A binder for this site on 2-iminobutanoate/2-iminopropanoate deaminase from Atribacterota faces a mixed chemical surface. A helix presents phenylalanine and leucine among glutamates, lysines and threonines, and a neighbouring loop adds more acidic groups. How can a nanobody cover the nonpolar parts while compensating the charged ones for the water they lose? All structures and binding outcomes here are computed predictions rather than measurements.

Target sequence: MDSIQVVVAGPKNVPYSGALYAGDFIYVSGQVPLDESKQVVGEDIETQTTFVLEKIETLLAKAGANLNHIVKTTVFLTDMKNFSKMNEAYGKKFKDIYPCRSCIEVGQLPAPVLIEIEAIAYFPKK

Starting nanobody: QVQLQESGGGLVQPGGSLRLSCSASGSISDIFSFGWYRQALGKQRELVANIFRSGTTIYIDSVKGRFTISRDNAKNMVYLQMNSLKPEDTAVYFCNAIIVGDKRGVILKRYWGQGTQVTVSS

The predicted pose of the binder on its target:
Amino acid sequence: MDSIQVVVAGPKNVPYSGALYAGDFIYVSGQVPLDESKQVVGEDIETQTTFVLEKIETLLAKAGANLNHIVKTTVFLTDMKNFSKMNEAYGKKFKDIYPCRSCIEVGQLPAPVLIEIEAIAYFPKK
Amino acid sequence: QVQLQESGGGLVQPGGSLRLSCSASGSISDIFSFGWYRQALGKQRELVANIFRSGTTIYIDSVKGRFTISRDNAKNMVYLQMNSLKPEDTAVYFCNAIIVGDKRGVILKRYWGQGTQVTVSS
């Protein structure tokens, strides 16, 4: 019987995991472009998008996966005017098959950032 | 503990070139990214270029096409090749490293060098 496996634990004292492996899928919590001191990395959407996707890849790597295994992303923007520049940075990180995606503008994110991305990867184990 | 040491700064004429180097030493677990920031007199420190573990690079618009960031993973070195230098590039340049530190999620630790002065003047 397969069980849910914690790939990456969440921060202390919060009710969420960083990444979970369940069935053939890895679920990655929304990532934001913050360093350990809660400071925003990058002033523009291109830098923040790239930083977030690199963080997601680091989390996936702990399960042996990479960005090419992602089948779904959800992109949260604080300002839809950033959509085109976000797309440019986002598109550079995927090669052959782009994930399914929702992209929405939100009123506020938990920190003063321009973007948050969550992801689901397909990564069956043999 | 991670230590960063910059070198390669100096005085150069407009249109000239410099190559900055930065070495990372100490307790290196896994480099997430290296970057170069700069701070001109009376201004805030700004990102200039960043290179991620994946090899992906980012540049601010004012340096695109003139500056190139690169890294040598075996030596934990990062370089900034600066060509076609302008007086506006005059600043203290800081090396920055971000390390994957904690097994609890992606906990990123940021480290700074002491800086190296780049002066572009006739």

Numbering runs sequentially along each chain and follows no antibody scheme. In the starting model, binder residues F32, F52, I98 and L108 gather around target F51. The binder's S54 and T56 hydrogen-bond to target E54 and K93, while its K64 and R110 form salt bridges with target E46 and D35, respectively. Each trial mutates the best design so far, the incumbent, and is compared with it.

## Trial 1: Neighbours in CDR2

Is the R53S+S54T variant predicted to bind the target more strongly?

Prediction: No, it appears to bind far more weakly, and the starting design remains the incumbent.

Binder R53 originally hydrogen-bonds to target T58, and binder S54 to target E54 and K93. The variant cannot be placed reliably on the target, so its contacts are unknown. Serine may be too short to replace arginine, or threonine's extra methyl may crowd a polar site, but the paired mutations cannot be separated.

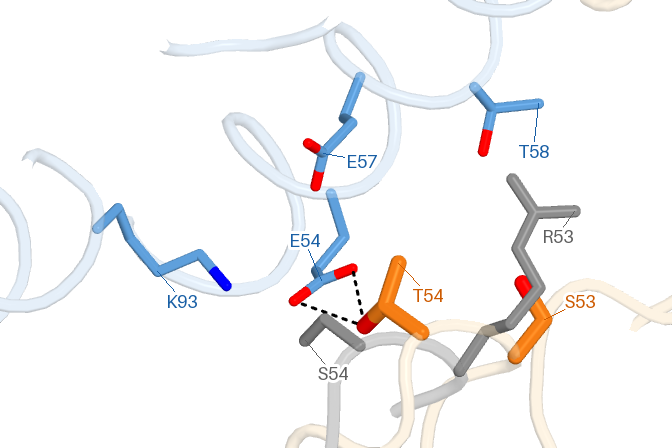
Binder mutations R53S+S54T, with old side chains in gray, new ones in orange, and target E54, E57, T58 and K93 in blue. Here and below, any dashes link polar atoms that lie close in one sampled model; the text goes by what most predictions agree on, which may be fewer bonds.

## Trial 2: Added carbon in CDR3

True or false: G105A+V106L weakens predicted binding to the target.

Prediction: False, the nanobody becomes a stronger binder, and both mutations enter the incumbent.

Binder G105 only grazes target L59 and K62, whereas A105 rests against target A9. Binder V106 contacts target L59, and the longer L106 reaches target K55 and T58 as well. Nearby, binder R104 trades a hydrogen bond to the backbone of target G10 for a backbone-to-backbone bond with A9. The loop plausibly fits more snugly, though neither mutation can take the credit alone.

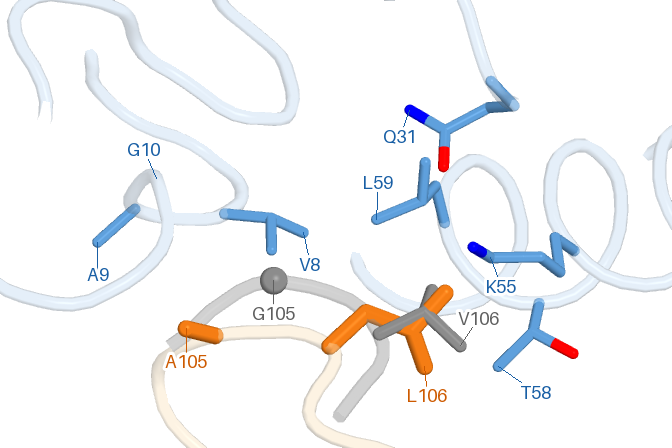
Binder mutations G105A+V106L beside target A9, G10, K55, T58 and L59.

## Trial 3: Leucine at position 33

How would you characterise the binding outcome of S33L?

Prediction: Impaired binding, so the incumbent keeps S33.

Binder S33 has no lasting contact with the target. Leucine reaches target F51, and binder I98 picks up target V41. However, binder T56 loses its hydrogen bond to target E54, binder I58 leaves target T50, and the salt bridge from binder K64 to target E46 disappears. The added bulk may shift the nanobody enough to cost more than the new packing returns.

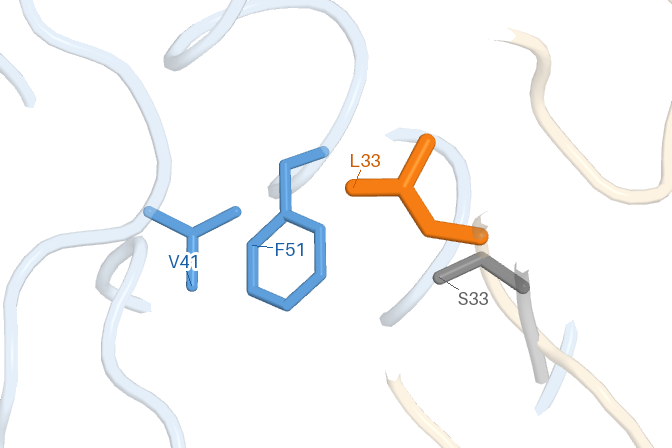
Binder mutation S33L with target V41 and F51.

## Trial 4: Positions 56 and 108

Is modelled binding to the target diminished in the T56S+L108E variant?

Prediction: Yes, greatly diminished, and neither mutation is kept.

In the incumbent, binder T56 hydrogen-bonds to target E54 and K93. Binder L108 lies against target F51 and K55 and makes a backbone-to-backbone hydrogen bond with target E36. No dependable model of the variant complex emerges. Serine preserves a hydroxyl, so the likelier culprit is glutamate, which would put a negative charge beside an aromatic ring and an acidic loop, but it is not tested alone.

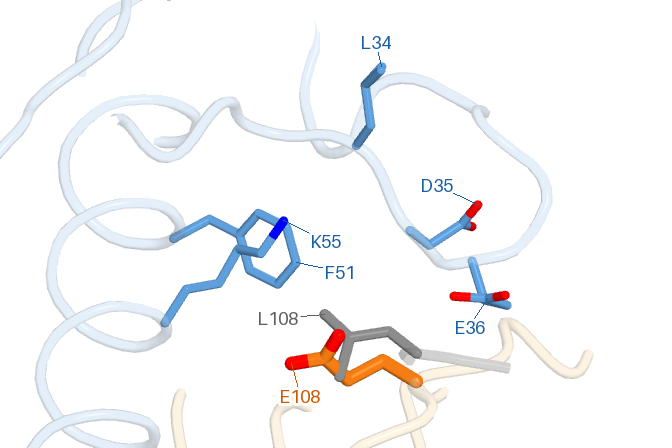
Binder mutation L108E with target L34, D35, E36, F51 and K55.

## Trial 5: An aliphatic side chain at 32

Is the F32L variant expected to bind more strongly?

Prediction: No, it appears to bind much more weakly, and F32 stays.

The ring of binder F32 spans target F51, E54 and K55, and leucine keeps F51 and E54 but misses K55. New contacts appear from binder I98, L106 and R110 to target V41, K55 and V40, respectively. Meanwhile, the polar links from binder T56, K64 and R104 to target E54, E46 and A9 are lost. Such scattered changes suggest that the flat ring helps seat the whole nanobody.

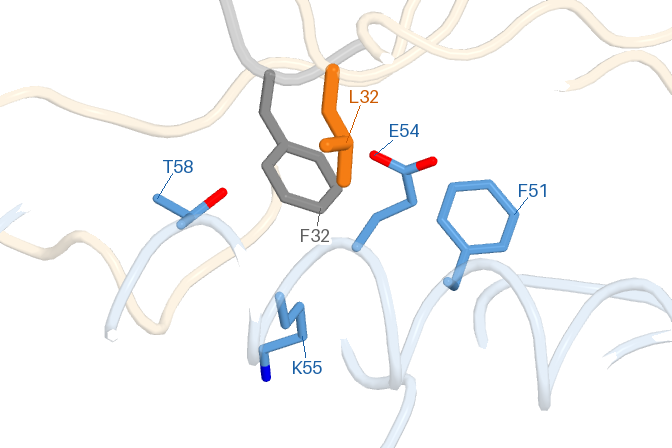
Binder mutation F32L with target F51, E54, K55 and T58.

## Trial 6: One carbon fewer at 58

True or false: I58V makes the nanobody a weaker binder in the model.

Prediction: False, it becomes a stronger binder, and V58 joins the incumbent.

In the incumbent going into this trial, binder I58 touches target E46, T47 and T50. Valine retains both threonines and no longer touches E46. Withdrawing a nonpolar group from a carboxylate may relieve crowding or leave the charge better hydrated, although the contacts alone do not establish why.

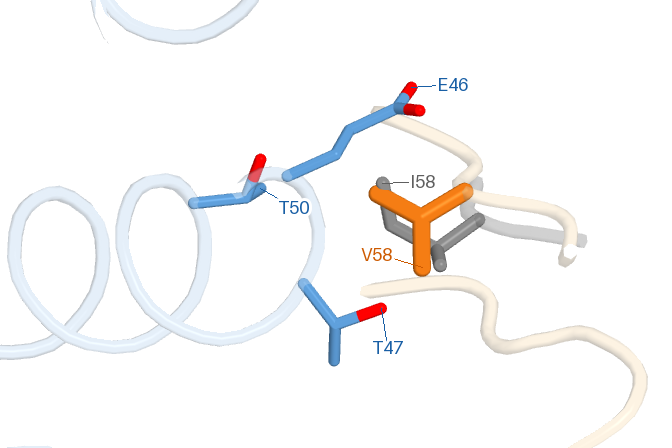
Binder mutation I58V beside target E46, T47 and T50.

## Trial 7: Leucine and a charge reversal

What is the binding outcome of V58L+R110E?

Prediction: Severely impaired binding, leaving the incumbent unchanged.

Binder V58 sits against target T47 and T50. Binder R110 lies along target D35, forms a salt bridge with it, and hydrogen-bonds to the backbone of target V40. The variant's position on the target is uncertain. Glutamate would be expected to repel D35, and leucine may fit less well than valine, so either or both could contribute.

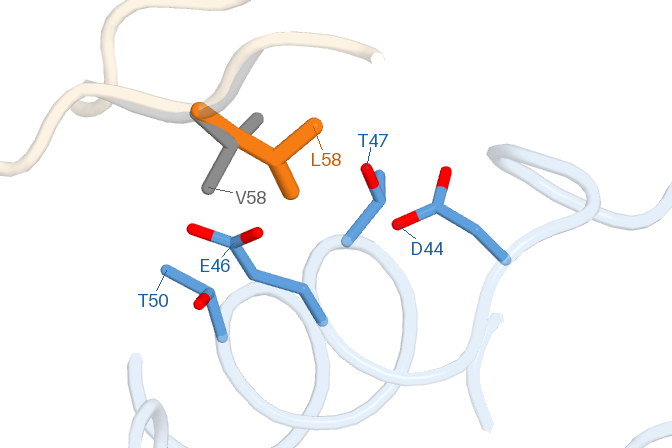
Binder mutation V58L, overlaid on the earlier design's pose, with target D44, E46, T47 and T50.

## Trial 8: Position 33 in a new background

With V58 now in the binder, is computed binding diminished in the S33L variant?

Prediction: Yes, sharply diminished, and S33 is again retained.

As before, leucine reaches target F51 where serine has no stable contact, and binder T56 loses its hydrogen bond to target E54. Binder V58 exchanges target T50 for E46, binder L47 leaves target T47, and binder R110 gains packing against target V41. The recurring losses at target T50 and E54 support the inference that leucine here displaces CDR2.

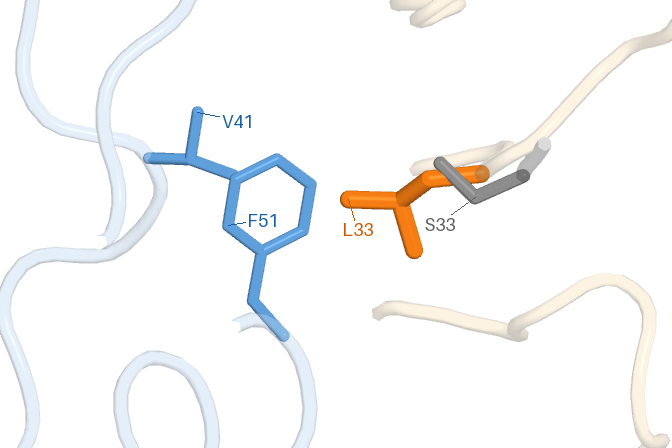
Binder mutation S33L shown near target V41 and F51.

## Trial 9: A larger ring at 34

Is the F34W variant predicted to hold the target more tightly?

Prediction: No, it appears comparable, and the incumbent keeps F34.

Neither ring at binder position 34 makes a persistent contact with the target. The only addition is packing between binder V58 and target E46. This position seems to accommodate the larger ring without offering it anything to bind.

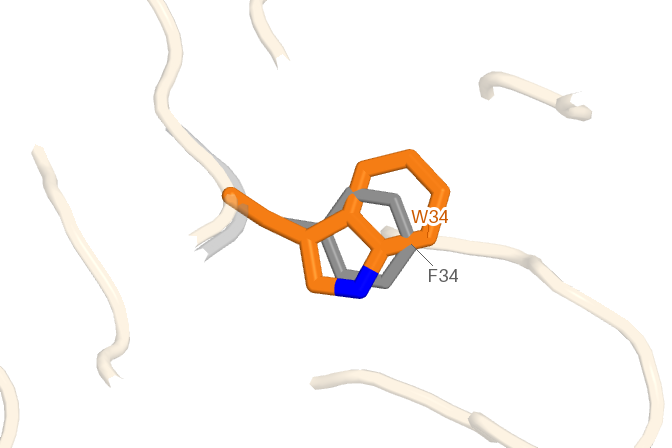
Binder mutation F34W, with no target residue near enough to be drawn.

## Trial 10: Tyrosine at 110

True or false: R110Y lowers the nanobody's predicted affinity.

Prediction: True, binding becomes far weaker, so R110 stays.

This time binder R110 changes alone. Neutral tyrosine cannot reproduce its salt bridge with target D35, and a rigid ring may not reach the backbone of target V40 as the flexible arginine does. There is no trustworthy pose in which to check this. The result points to the arginine itself, without separating its charge from its shape.

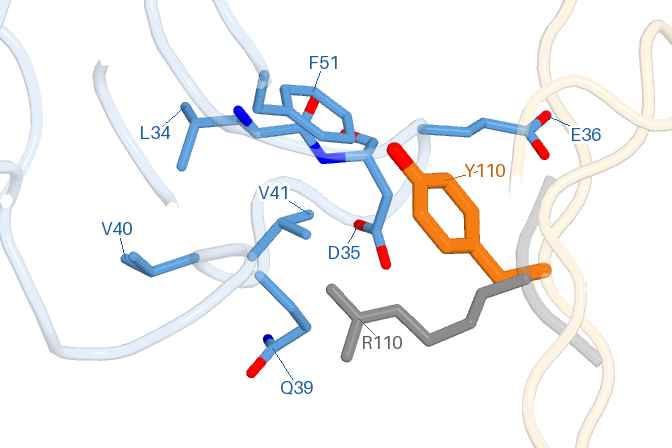
Binder mutation R110Y, overlaid on the earlier design's pose, with target D35, E36, Q39, V40 and V41.

## Trial 11: Hydroxyls at 52 and 110

How would you describe the binding outcome of F52Y+R110S?

Prediction: Heavily impaired binding, and the pair is dropped.

Binder F52 covers target T50, F51 and E54, while binder R110 engages target D35 and V40. The variant settles into no convincing arrangement on the target. Given the result for R110Y, losing the arginine could be explanation enough, so we learn little about tyrosine at 52.

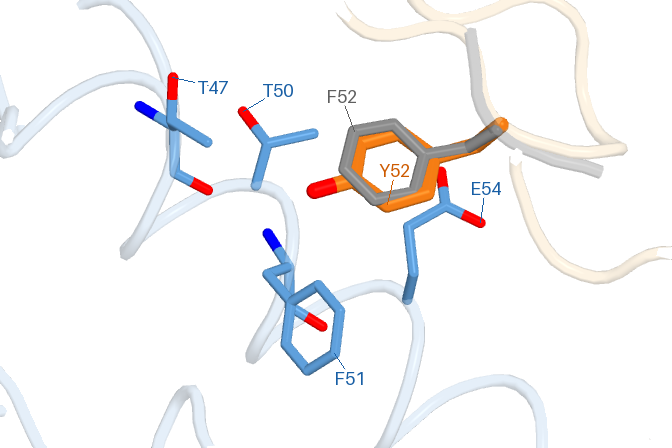
Binder mutation F52Y, overlaid on the earlier design's pose, with target T47, T50, F51 and E54.

## Trial 12: An indole and an amide

Is modelled binding diminished in the F52W+K103Q variant?

Prediction: Yes, diminished, and the incumbent stands.

Binder W52 keeps the phenylalanine's contacts with target T50, F51 and E54 and adds T47. Binder Q103 makes a backbone hydrogen bond to target K62, which K103 merely brushes. Yet binder V58 moves from target T50 to E46, perhaps nudged by the larger ring. Whichever mutation is responsible, added contacts do not guarantee better predicted binding.

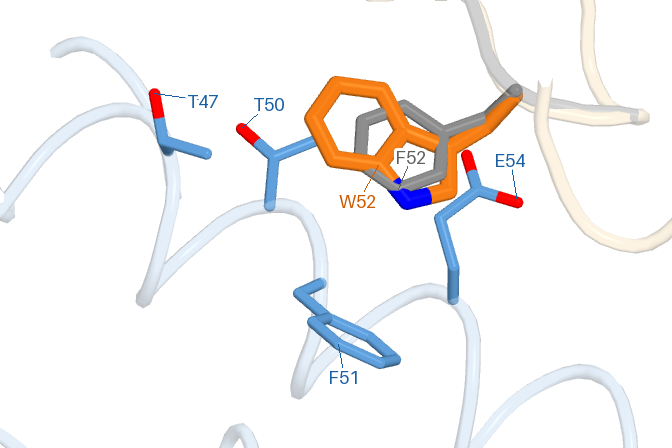
Binder mutation F52W with target T47, T50, F51 and E54.

## Trial 13: A carboxylate in CDR2

Is the S54D variant predicted to bind the target more strongly?

Prediction: No, it appears to bind far more weakly, and S54 is kept.

Binder S54 hydrogen-bonds to target E54 and K93, an acid and a base, which suits a hydroxyl that can both donate and accept. Aspartate could pair with the lysine but would probably repel the glutamate. This remains chemical reasoning, since the variant yields no reliable bound structure.

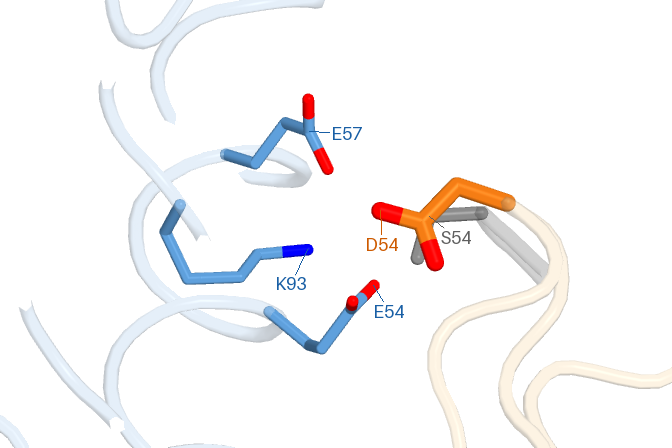
Binder mutation S54D with target E54, E57 and K93.

## Trial 14: Positions 57 and 103

True or false: T57I+K103G weakens computed binding to the target.

Prediction: False, binding becomes stronger, and both mutations are carried forward.

Binder position 57 has no sustained target contact as either threonine or isoleucine. Binder K103 only skims target K62, and G103 has no regular partner. The contacts therefore do not explain the gain. Removing a lysine near another lysine, or letting the loop bend at glycine, might help, but so might an indirect effect of I57.

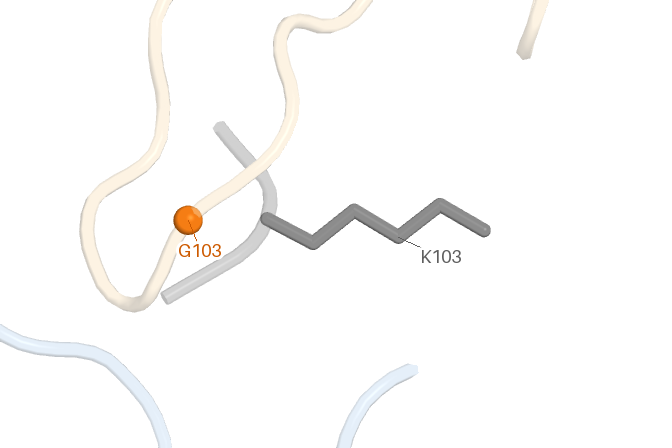
Binder mutation K103G, with the old binder overlaid on the new pose and no target residue near enough to be drawn.

## Trial 15: A hydroxyl on the ring at 32

What binding outcome would you assign to F32Y?

Prediction: Greatly impaired binding, so the incumbent retains F32.

Binder F32 nestles against target F51, E54 and K55, and with tyrosine the complex can no longer be modelled with confidence. The added hydroxyl may lack either room or a hydrogen-bonding partner. Together with F32L, this suggests a site closely matched to phenylalanine.

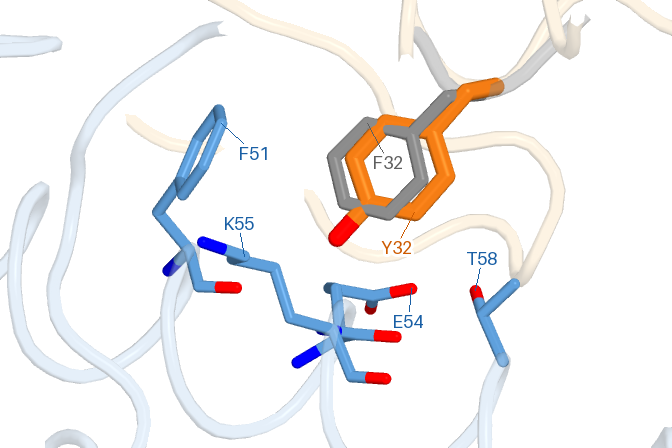
Binder mutation F32Y, overlaid on the earlier design's pose, with target F51, E54, K55 and T58.

## What this target asks of a binder

The best design is the incumbent from trial 14, carrying T57I+I58V+K103G+G105A+V106L. It is predicted to bind far better than the starting nanobody, and its interface is modelled with confidence.

Final nanobody: QVQLQESGGGLVQPGGSLRLSCSASGSISDIFSFGWYRQALGKQRELVANIFRSGTIVYIDSVKGRFTISRDNAKNMVYLQMNSLKPEDTAVYFCNAIIVGDGRALILKRYWGQGTQVTVSS

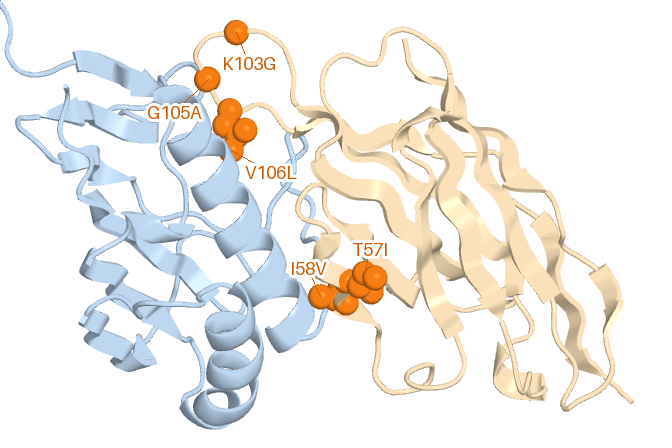
The whole final complex, with the target in pale blue, the binder in pale orange, and side chains that differ from the start as orange spheres.

The predictions favor a nonpolar cluster around target F51, supplied by binder F32, F52, I98 and L108. The evidence is clearest at 32, where phenylalanine far outperforms both leucine and tyrosine. F52 and L108 are changed only alongside other residues, and I98 is untested.

Around that cluster, they favor matched polar partners: hydroxyls at binder 54 and 56 for target E54 and K93, arginine at binder 110 for target D35, and lysine at binder 64 for target E46. Single mutations support S54 and R110, while the case for T56 and K64 rests mainly on modelled contacts.

At the edges, they favor compact valine at binder 58 against target T47 and T50, and the binder pair A105 and L106 against target A9, K55 and L59. Binder I57 and G103 also help as a pair, for reasons the contacts leave open.

The predictions argue against leucine's bulk at binder 33, a negative charge at binder 54, and replacing binder F32 or R110. With less certainty, they also disfavor an acid at binder 108. Overall, they favor added packing where it leaves the CDR2 contacts on the target helix undisturbed.